Mutating a nanobody against an Acidovorax monooxygenase

The target is an antibiotic biosynthesis monooxygenase from Acidovorax sp.

Target sequence: MPANHAKTHRATARFRIDKFAAPTPAVDEFVAQMKHLQTTLQAQPGCTHAAVLTDLGGPGRFNVLTWVEWQDQASVDAAAAVMQKQFASSGFDPKAFMQRLGVDGDLGVYAAV

Starting nanobody, numbered sequentially along the chain: QVQLQESGGGLVQAGGSLRLSCAASGRTDSLAAMGWFRQAPGKEREFVTAIIGMFGMTNYADSVKGRFTISRDNAKNTAYLQMNSLKPEDTAVYYCAGGGRVRINGPEFGKYWGQGTQVTVSS

This is the structural model for those sequences.
């Protein structure tokens, strides 16, 4: 839908912004996995942007950020269902993955003001 | 904005099982997490479990790990707590809680709260 993005109402957009504290030895593996998961998310209807970001050496403890933008909440919910189904079929367990790497996170959903 | 309603509490013998439900209504798209706290008589409310984020990651208090399981049906906006191998120490009022921003590995603090459901485990 090439023009549909330009018609997204600002009030309906949803931003999934998660911050992670990844130990230095785990950063490369963690980032690679987050980029991999975002490939599936970017293919879903209503995903308008996705990025994995690293900090530039600030004082905070979070050093990786994932940013995914969605047209609306219905798009978020549909994509979540797809991802959960893929995890079940592939055997990927996000909690176990993060525990193994020692990664902690702060997960949030935002709307534009 | 979000209303949470618990159900499924009751009286059960030690070693038994119960399943609690928490139905959410209203602006449920503001809930990145749902979970359960409990409060025994004369004690502070304590964290039990939460299910967090788009991927359904779970966190459990040490006292319930291996015995309790949280799940969530996003289509029904409902969280479930399966409580197995119940002990008299599990006796408490169980509160459903929800929030829009949560830590993966820490105790959860709910923005929205249910009215509570009594669970009583007899010896």

Every structure and outcome here is computed rather than measured, and each effect comes from comparing predicted interfaces.

The first design changes CDR2 of the starting nanobody, our initial reference, with M54I and G56E. My read on the pair is a probable loss in predicted affinity. In the reference, the binder's Met54 lies against the target's Leu41, Trp70, Ala79 and Ala80, and its backbone forms a hydrogen bond with Gln84, a residue that the binder's Gly56 only grazes. The variant has no reliable docked position, so its new contacts cannot be read. A branched isoleucine may fit poorly where a flexible methionine lay, or glutamate may crowd the glycine site, but a double mutation cannot tell us which.

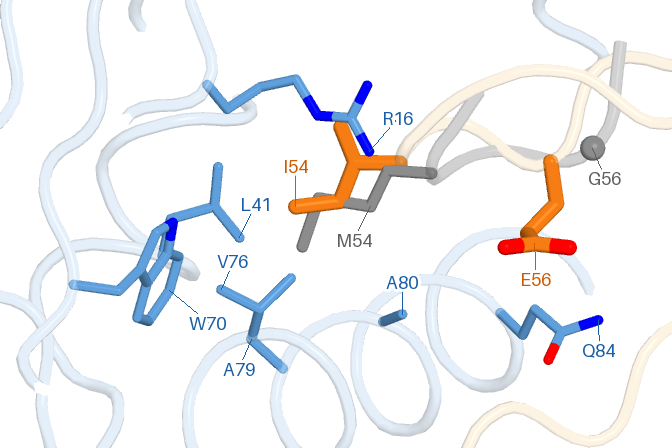
M54I and G56E near the target's Leu41, Trp70, Ala79, Ala80 and Gln84, with old side chains in gray, new ones in orange and target residues in blue. Only one of the repeated predictions is pictured each time, with dashes for its possible hydrogen bonds; the text follows the consensus of the predictions, so the two can differ.

Against the target, N105S in CDR3 makes for a worse predicted binder. The binder's Asn105 rests on the target's Asp104 and forms hydrogen bonds with it and with the backbone of Val103. With serine, the model cannot settle on a complex. Serine is polar too, but it is shorter and probably cannot span the same partners as an amide.

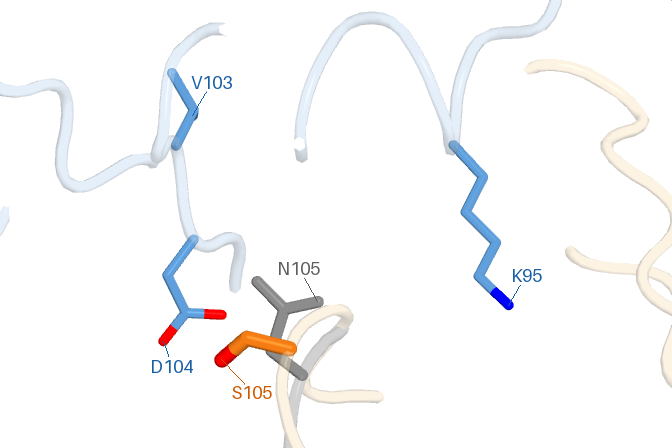
N105S beside the target's Lys95, Val103 and Asp104.

Predicted binding after M54Y is weaker than that of the reference. This time the methionine that lies among the target's Leu41, Trp70, Ala79 and Ala80 is replaced on its own, and the placement of the nanobody becomes uncertain. A plausible reading is that this largely nonpolar site suits a slender, bendable chain better than a broad, rigid ring.

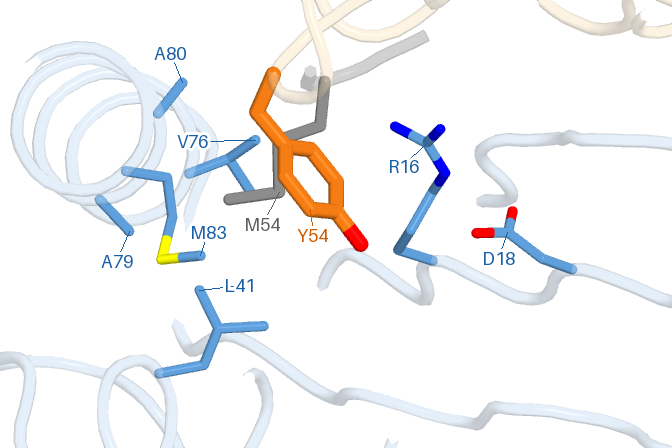
M54Y among the target's Arg16, Leu41, Val76, Ala79, Ala80 and Met83.

My guess from the model is that F55L with N59Y, both in CDR2, weakens binding. The binder's Phe55 sits against the target's Leu37, Met83 and Phe87, while its Asn59 just brushes Lys95. No trustworthy arrangement emerges for the variant. Leucine would offer less surface to that hydrophobic cluster and tyrosine would add bulk near the lysine, and either could be responsible.

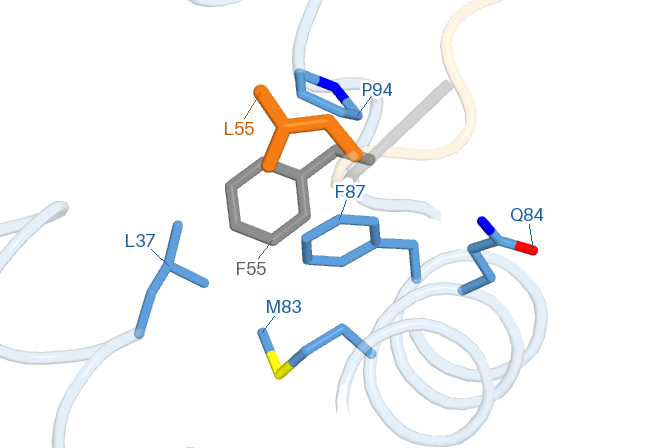
F55L facing the target's Leu37, Met83, Phe87 and Pro94.

If D29R and R101L are introduced together, the predicted verdict for binding is impairment. Both original residues form salt bridges: the binder's Asp29 in CDR1 with the target's Arg14, and its Arg101 in CDR3 with the target's Asp106. The model is unsure where the variant sits. Leucine would remove a positive charge from near the target's Lys19, but the pair gives up both bridges and offers an arginine to Arg14, which likely outweighs any such relief.

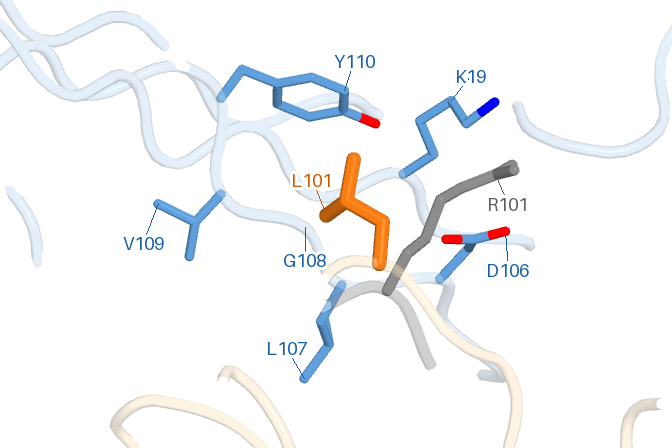
R101L, with the variant overlaid on the reference's pose, near the target's Lys19, Asp106 and Tyr110.

In this model, D29F appears to leave the nanobody worse at binding the target. Besides pairing with the target's Arg14, the binder's Asp29 leans on Gln73. An aromatic ring can in principle stack against an arginine, but no dependable complex is predicted here. The result suggests that the negative charge is worth more than added surface.

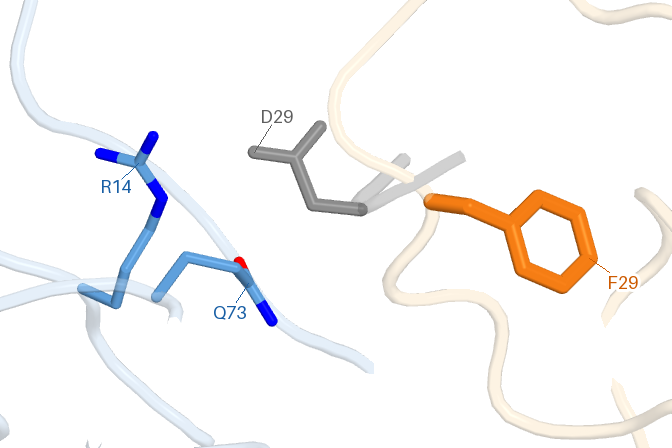
D29F next to the target's Arg14 and Gln73.

My read on I52L in CDR2 is a likely drop in computed affinity. The binder's Ile52 touches the target's Leu107, and with leucine the docking is too uncertain to interpret. The two side chains are isomers that branch at different points, so shape may matter here more than hydrophobicity. The contacts themselves do not explain the loss.

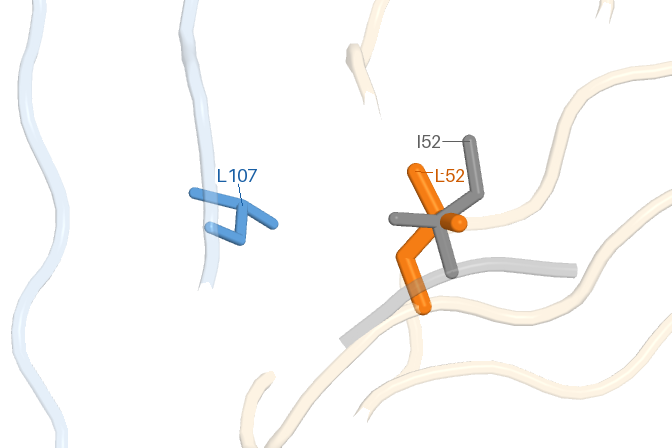
I52L beside the target's Leu107.

Against the target, A32V in CDR1 with I104V in CDR3 makes for a better predicted binder. The binder's Ala32 only skims the target's Val109, whereas Val32 lies along Leu107, Gly108 and Val109 of that strand. The binder's Val104 keeps the isoleucine's contacts with the target's Met98, Gly105 and Leu107, including the backbone hydrogen bond to Gly105, and also meets Lys95. Fuller coverage of the strand is a reasonable explanation, although neither mutation is tried alone. Both are carried forward in the new reference.

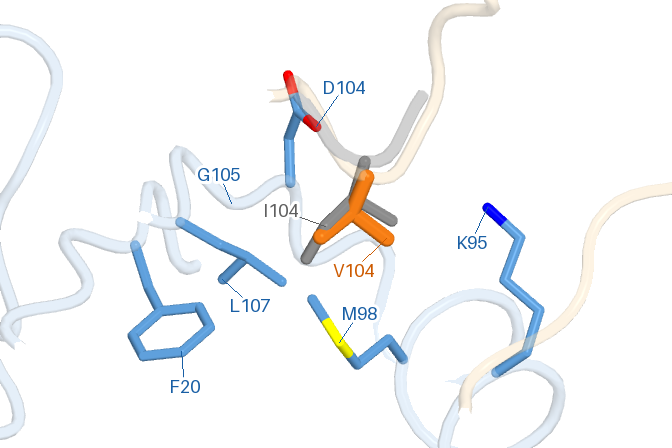
I104V among the target's Lys95, Met98, Gly105 and Leu107.

Predicted binding after R103L in CDR3 is far worse than that of the reference. The binder's Arg103 forms a salt bridge with the target's Asp104 and lies across Asp106. Leucine brings no charge to these acidic residues, and the model no longer finds a convincing complex. This stretch of the target seems to call for a positive partner.

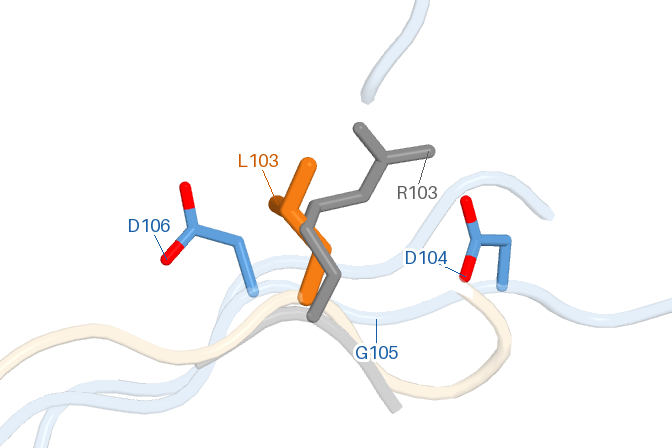
R103L near the target's Asp104, Gly105 and Asp106.

My guess from the prediction is that F55Y strengthens binding. In the reference, the binder's Phe55 contacts the target's Leu37, Met83, Phe87 and Pro94. Tyr55 keeps all of these and reaches Leu41 as well. No hydrogen bond appears for the new hydroxyl, so the benefit may come from a slightly longer aromatic side chain filling the site more completely. F55Y joins the reference.

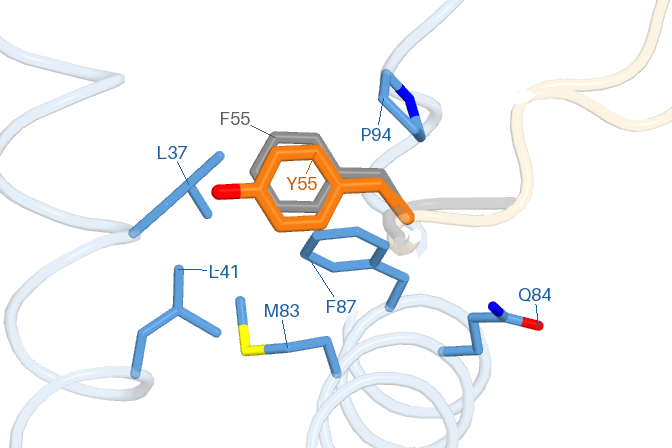
F55Y surrounded by the target's Leu37, Leu41, Met83, Phe87 and Pro94.

If G53R and G56D are introduced into CDR2, the model's verdict for binding is severe impairment. The binder's Gly53 has only glancing contact with the target's Arg16, Gln84 and Leu107, as Gly56 does with Gln84. The variant cannot be placed with any assurance. Light contact does not necessarily mean spare room, since glycine allows tight turns and close approach. An arginine would also bring like charge toward the target's Arg16, but the two mutations cannot be judged separately.

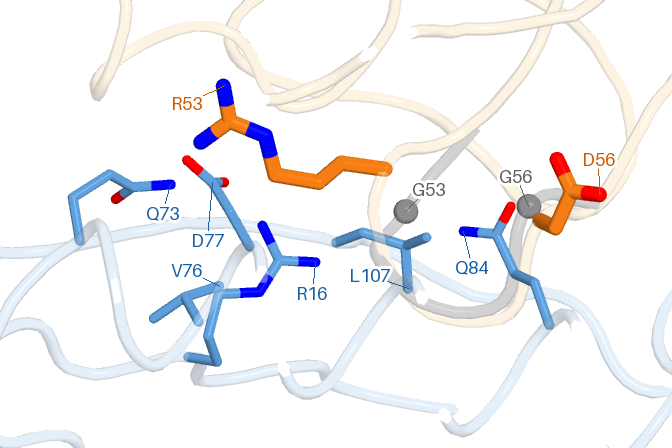
G53R and G56D, with the variant overlaid on the reference's pose, near the target's Arg16, Asp77, Gln84 and Leu107.

In this model, D29S appears to leave the nanobody much worse at binding the target. Serine is small and polar, so crowding is an unlikely problem, yet the predicted docking becomes unreliable. What serine cannot reproduce is the aspartate's salt bridge to the target's Arg14. Together with D29F, this points to charge as the important property.

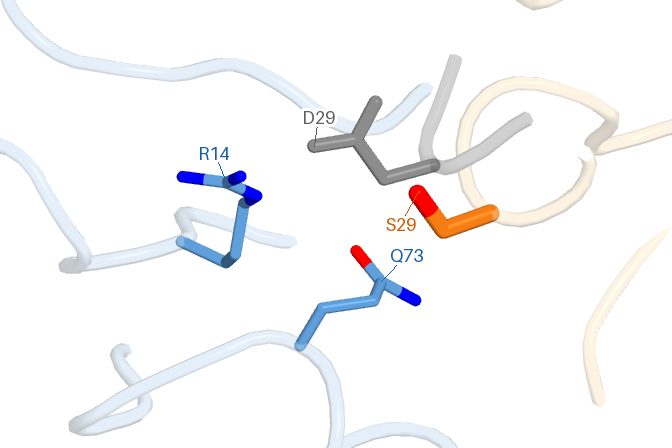
D29S beside the target's Arg14 and Gln73.

My read on N105D is a probable large loss in predicted affinity. Aspartate has nearly the shape of the binder's Asn105, but its side chain cannot donate hydrogen bonds to the target's Val103 backbone or to Asp104, and it would repel the latter. The model offers no firm binding mode. With serine also unfavorable, the position appears to need both the reach and the donor group of asparagine.

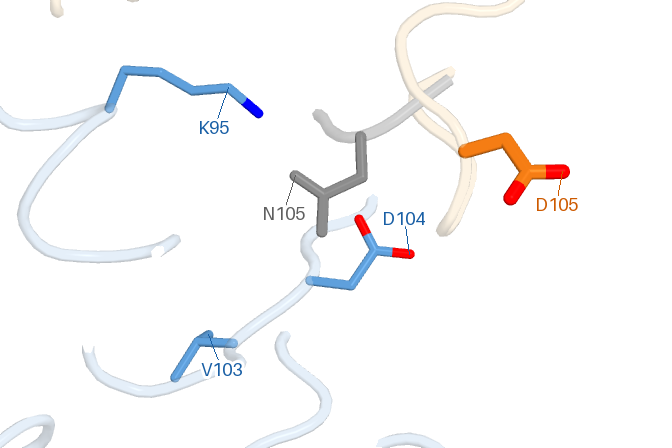
N105D, with the variant overlaid on the reference's pose, near the target's Lys95, Val103 and Asp104.

Against the target, V102R with R103N makes for a far worse predicted binder. The binder's Val102 pairs backbone to backbone with the target's Leu107, and its Arg103 bridges to Asp104 and rests on Asp106, despite the like charge of the target's Arg61 nearby. The variant's position is left in doubt. In an extended chain, neighboring side chains point in opposite directions, so an arginine moved by one place probably cannot serve the same partner. This agrees with R103L, although V102R may do harm of its own.

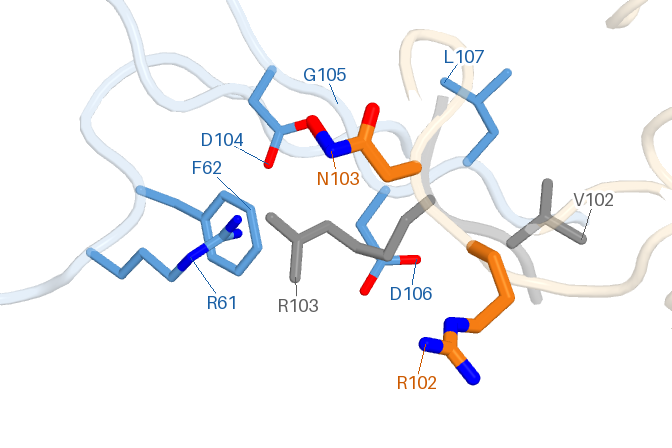
V102R and R103N near the target's Arg61, Phe62, Asp104, Asp106 and Leu107.

Predicted binding after D29Y falls far below that of the reference. Tyrosine offers a ring and a hydroxyl in place of the carboxylate that pairs with the target's Arg14 beside Gln73, and no credible complex results. Small or large, the neutral replacements at this position all fare worse, most likely for want of the salt bridge.

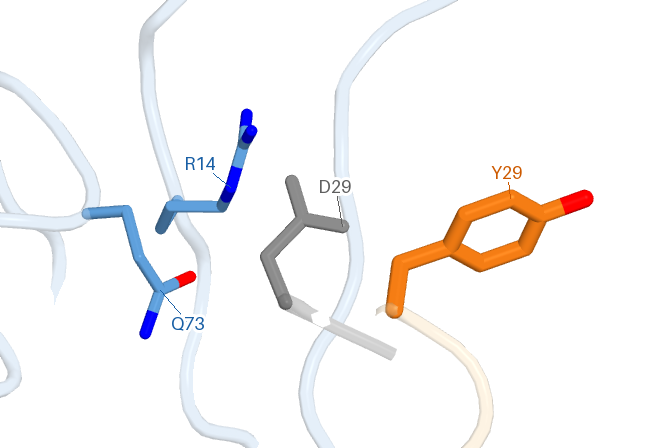
D29Y next to the target's Arg14 and Gln73.

My guess from the model is that R101P greatly weakens binding. The binder's Arg101 lies against the target's Asp106 and forms a salt bridge with it, though it is also close to Lys19. With proline, the docking is undetermined. Proline removes the charge and restricts the backbone just before the binder's Val102 pairs with the target strand, so the cost could be electrostatic, conformational or both.

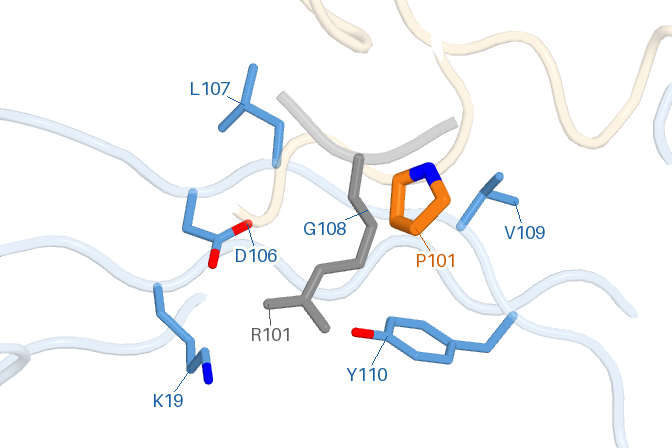
R101P, with the variant overlaid on the reference's pose, near the target's Lys19, Asp106 and Leu107.

If D29S and Y55W are introduced together, the computed verdict for binding is heavy impairment. The binder loses the aspartate that pairs with the target's Arg14, and a larger ring replaces the tyrosine nestled among Leu37, Leu41, Met83, Phe87 and Pro94. The model cannot position this variant reliably. Because D29S alone already causes a large predicted loss, the design says little about tryptophan.

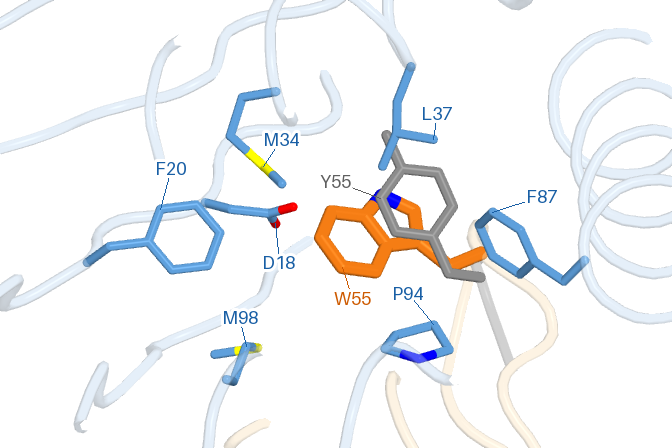
Y55W among the target's Phe20, Met34, Leu37, Phe87, Pro94 and Met98.

In this model, I52M appears to leave the nanobody better at binding the target. Met52 touches the target's Leu107 just as isoleucine does, and the contact changes occur at its neighbors. The binder's Met54 gains the target's Arg16 and Val76 while leaving Leu41, and the binder's Met57 now reaches Leu107. An unbranched, flexible side chain may let CDR2 settle in a way that neither isoleucine nor leucine allows. I52M is kept in the reference.

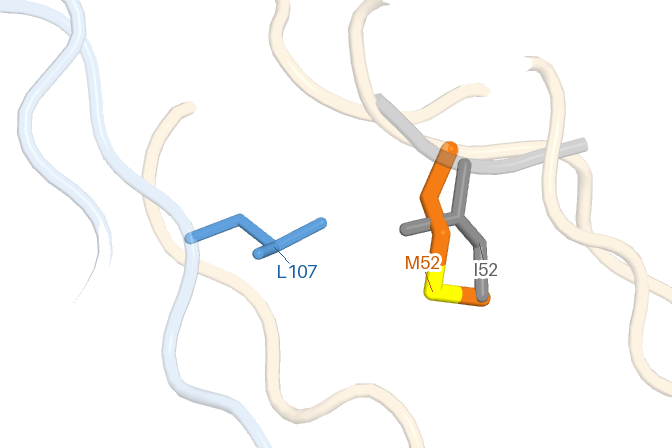
I52M beside the target's Leu107.

My read on M57I in CDR2 is a probable gain in predicted affinity. Ile57 retains the methionine's contacts with the target's Pro94, Lys95 and Met98 but gives up Leu107. In CDR3, the binder's Asn105 gains a hydrogen bond to the target's Lys95 and loses one to Asp104, while the binder's Val104 no longer rests on Lys95. A compact, stiffer side chain may suit this surface, though such a mixed exchange of contacts does not clearly account for the gain. M57I is carried forward.

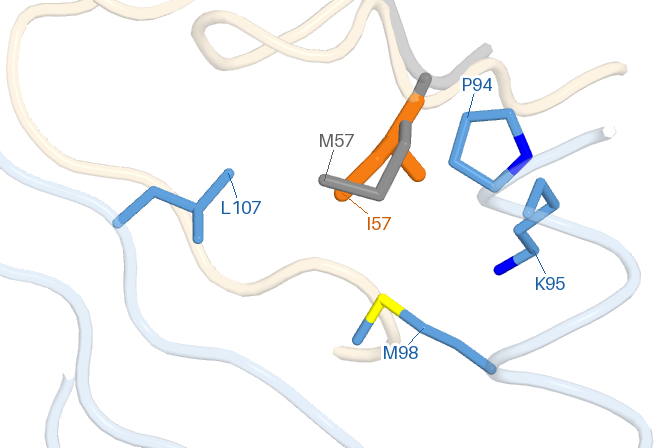
M57I near the target's Pro94, Lys95, Met98 and Leu107.

The best design overall combines A32V, I52M, F55Y, M57I and I104V. It is predicted to bind far better than the starting nanobody, and its interface is modelled with confidence.

Final nanobody: QVQLQESGGGLVQAGGSLRLSCAASGRTDSLVAMGWFRQAPGKEREFVTAIMGMYGITNYADSVKGRFTISRDNAKNTAYLQMNSLKPEDTAVYYCAGGGRVRVNGPEFGKYWGQGTQVTVSS

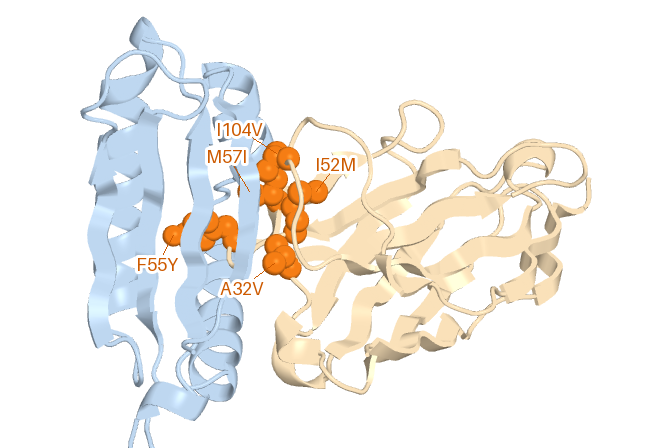
The whole final complex, with the target in pale blue, the binder in pale orange and the side chains that differ from the start as orange spheres.

For this target, the predictions favor a binder that preserves its polar anchors. These are an aspartate at 29 for the target's Arg14, arginines at 101 and 103 for the target's Asp106 and Asp104, and an asparagine at 105 for the target's Val103 backbone, Asp104 and Lys95. The arginines are favored even with the target's Lys19 and Arg61 close by. Binder positions 102 and 104 pair through their backbones with the target's Leu107 and Gly105, and valines at 32 and 104, supported as a pair, cover the same strand.

In CDR2, the predictions favor closely fitted, largely nonpolar side chains. Methionine at 52 meets the target's Leu107, and methionine at 54 lies among Arg16, Trp70, Val76, Ala79 and Ala80. Tyrosine at 55 fills the site formed by the target's Leu37, Leu41, Met83, Phe87 and Pro94, while isoleucine at 57 rests on Pro94, Lys95 and Met98. The predictions argue against removing the salt bridges, placing serine or aspartate at binder position 105, or using leucine at 52 or tyrosine at 54. Less certainly, because these changes come only in pairs, they also disfavor charged replacements for the binder's Gly53 and Gly56.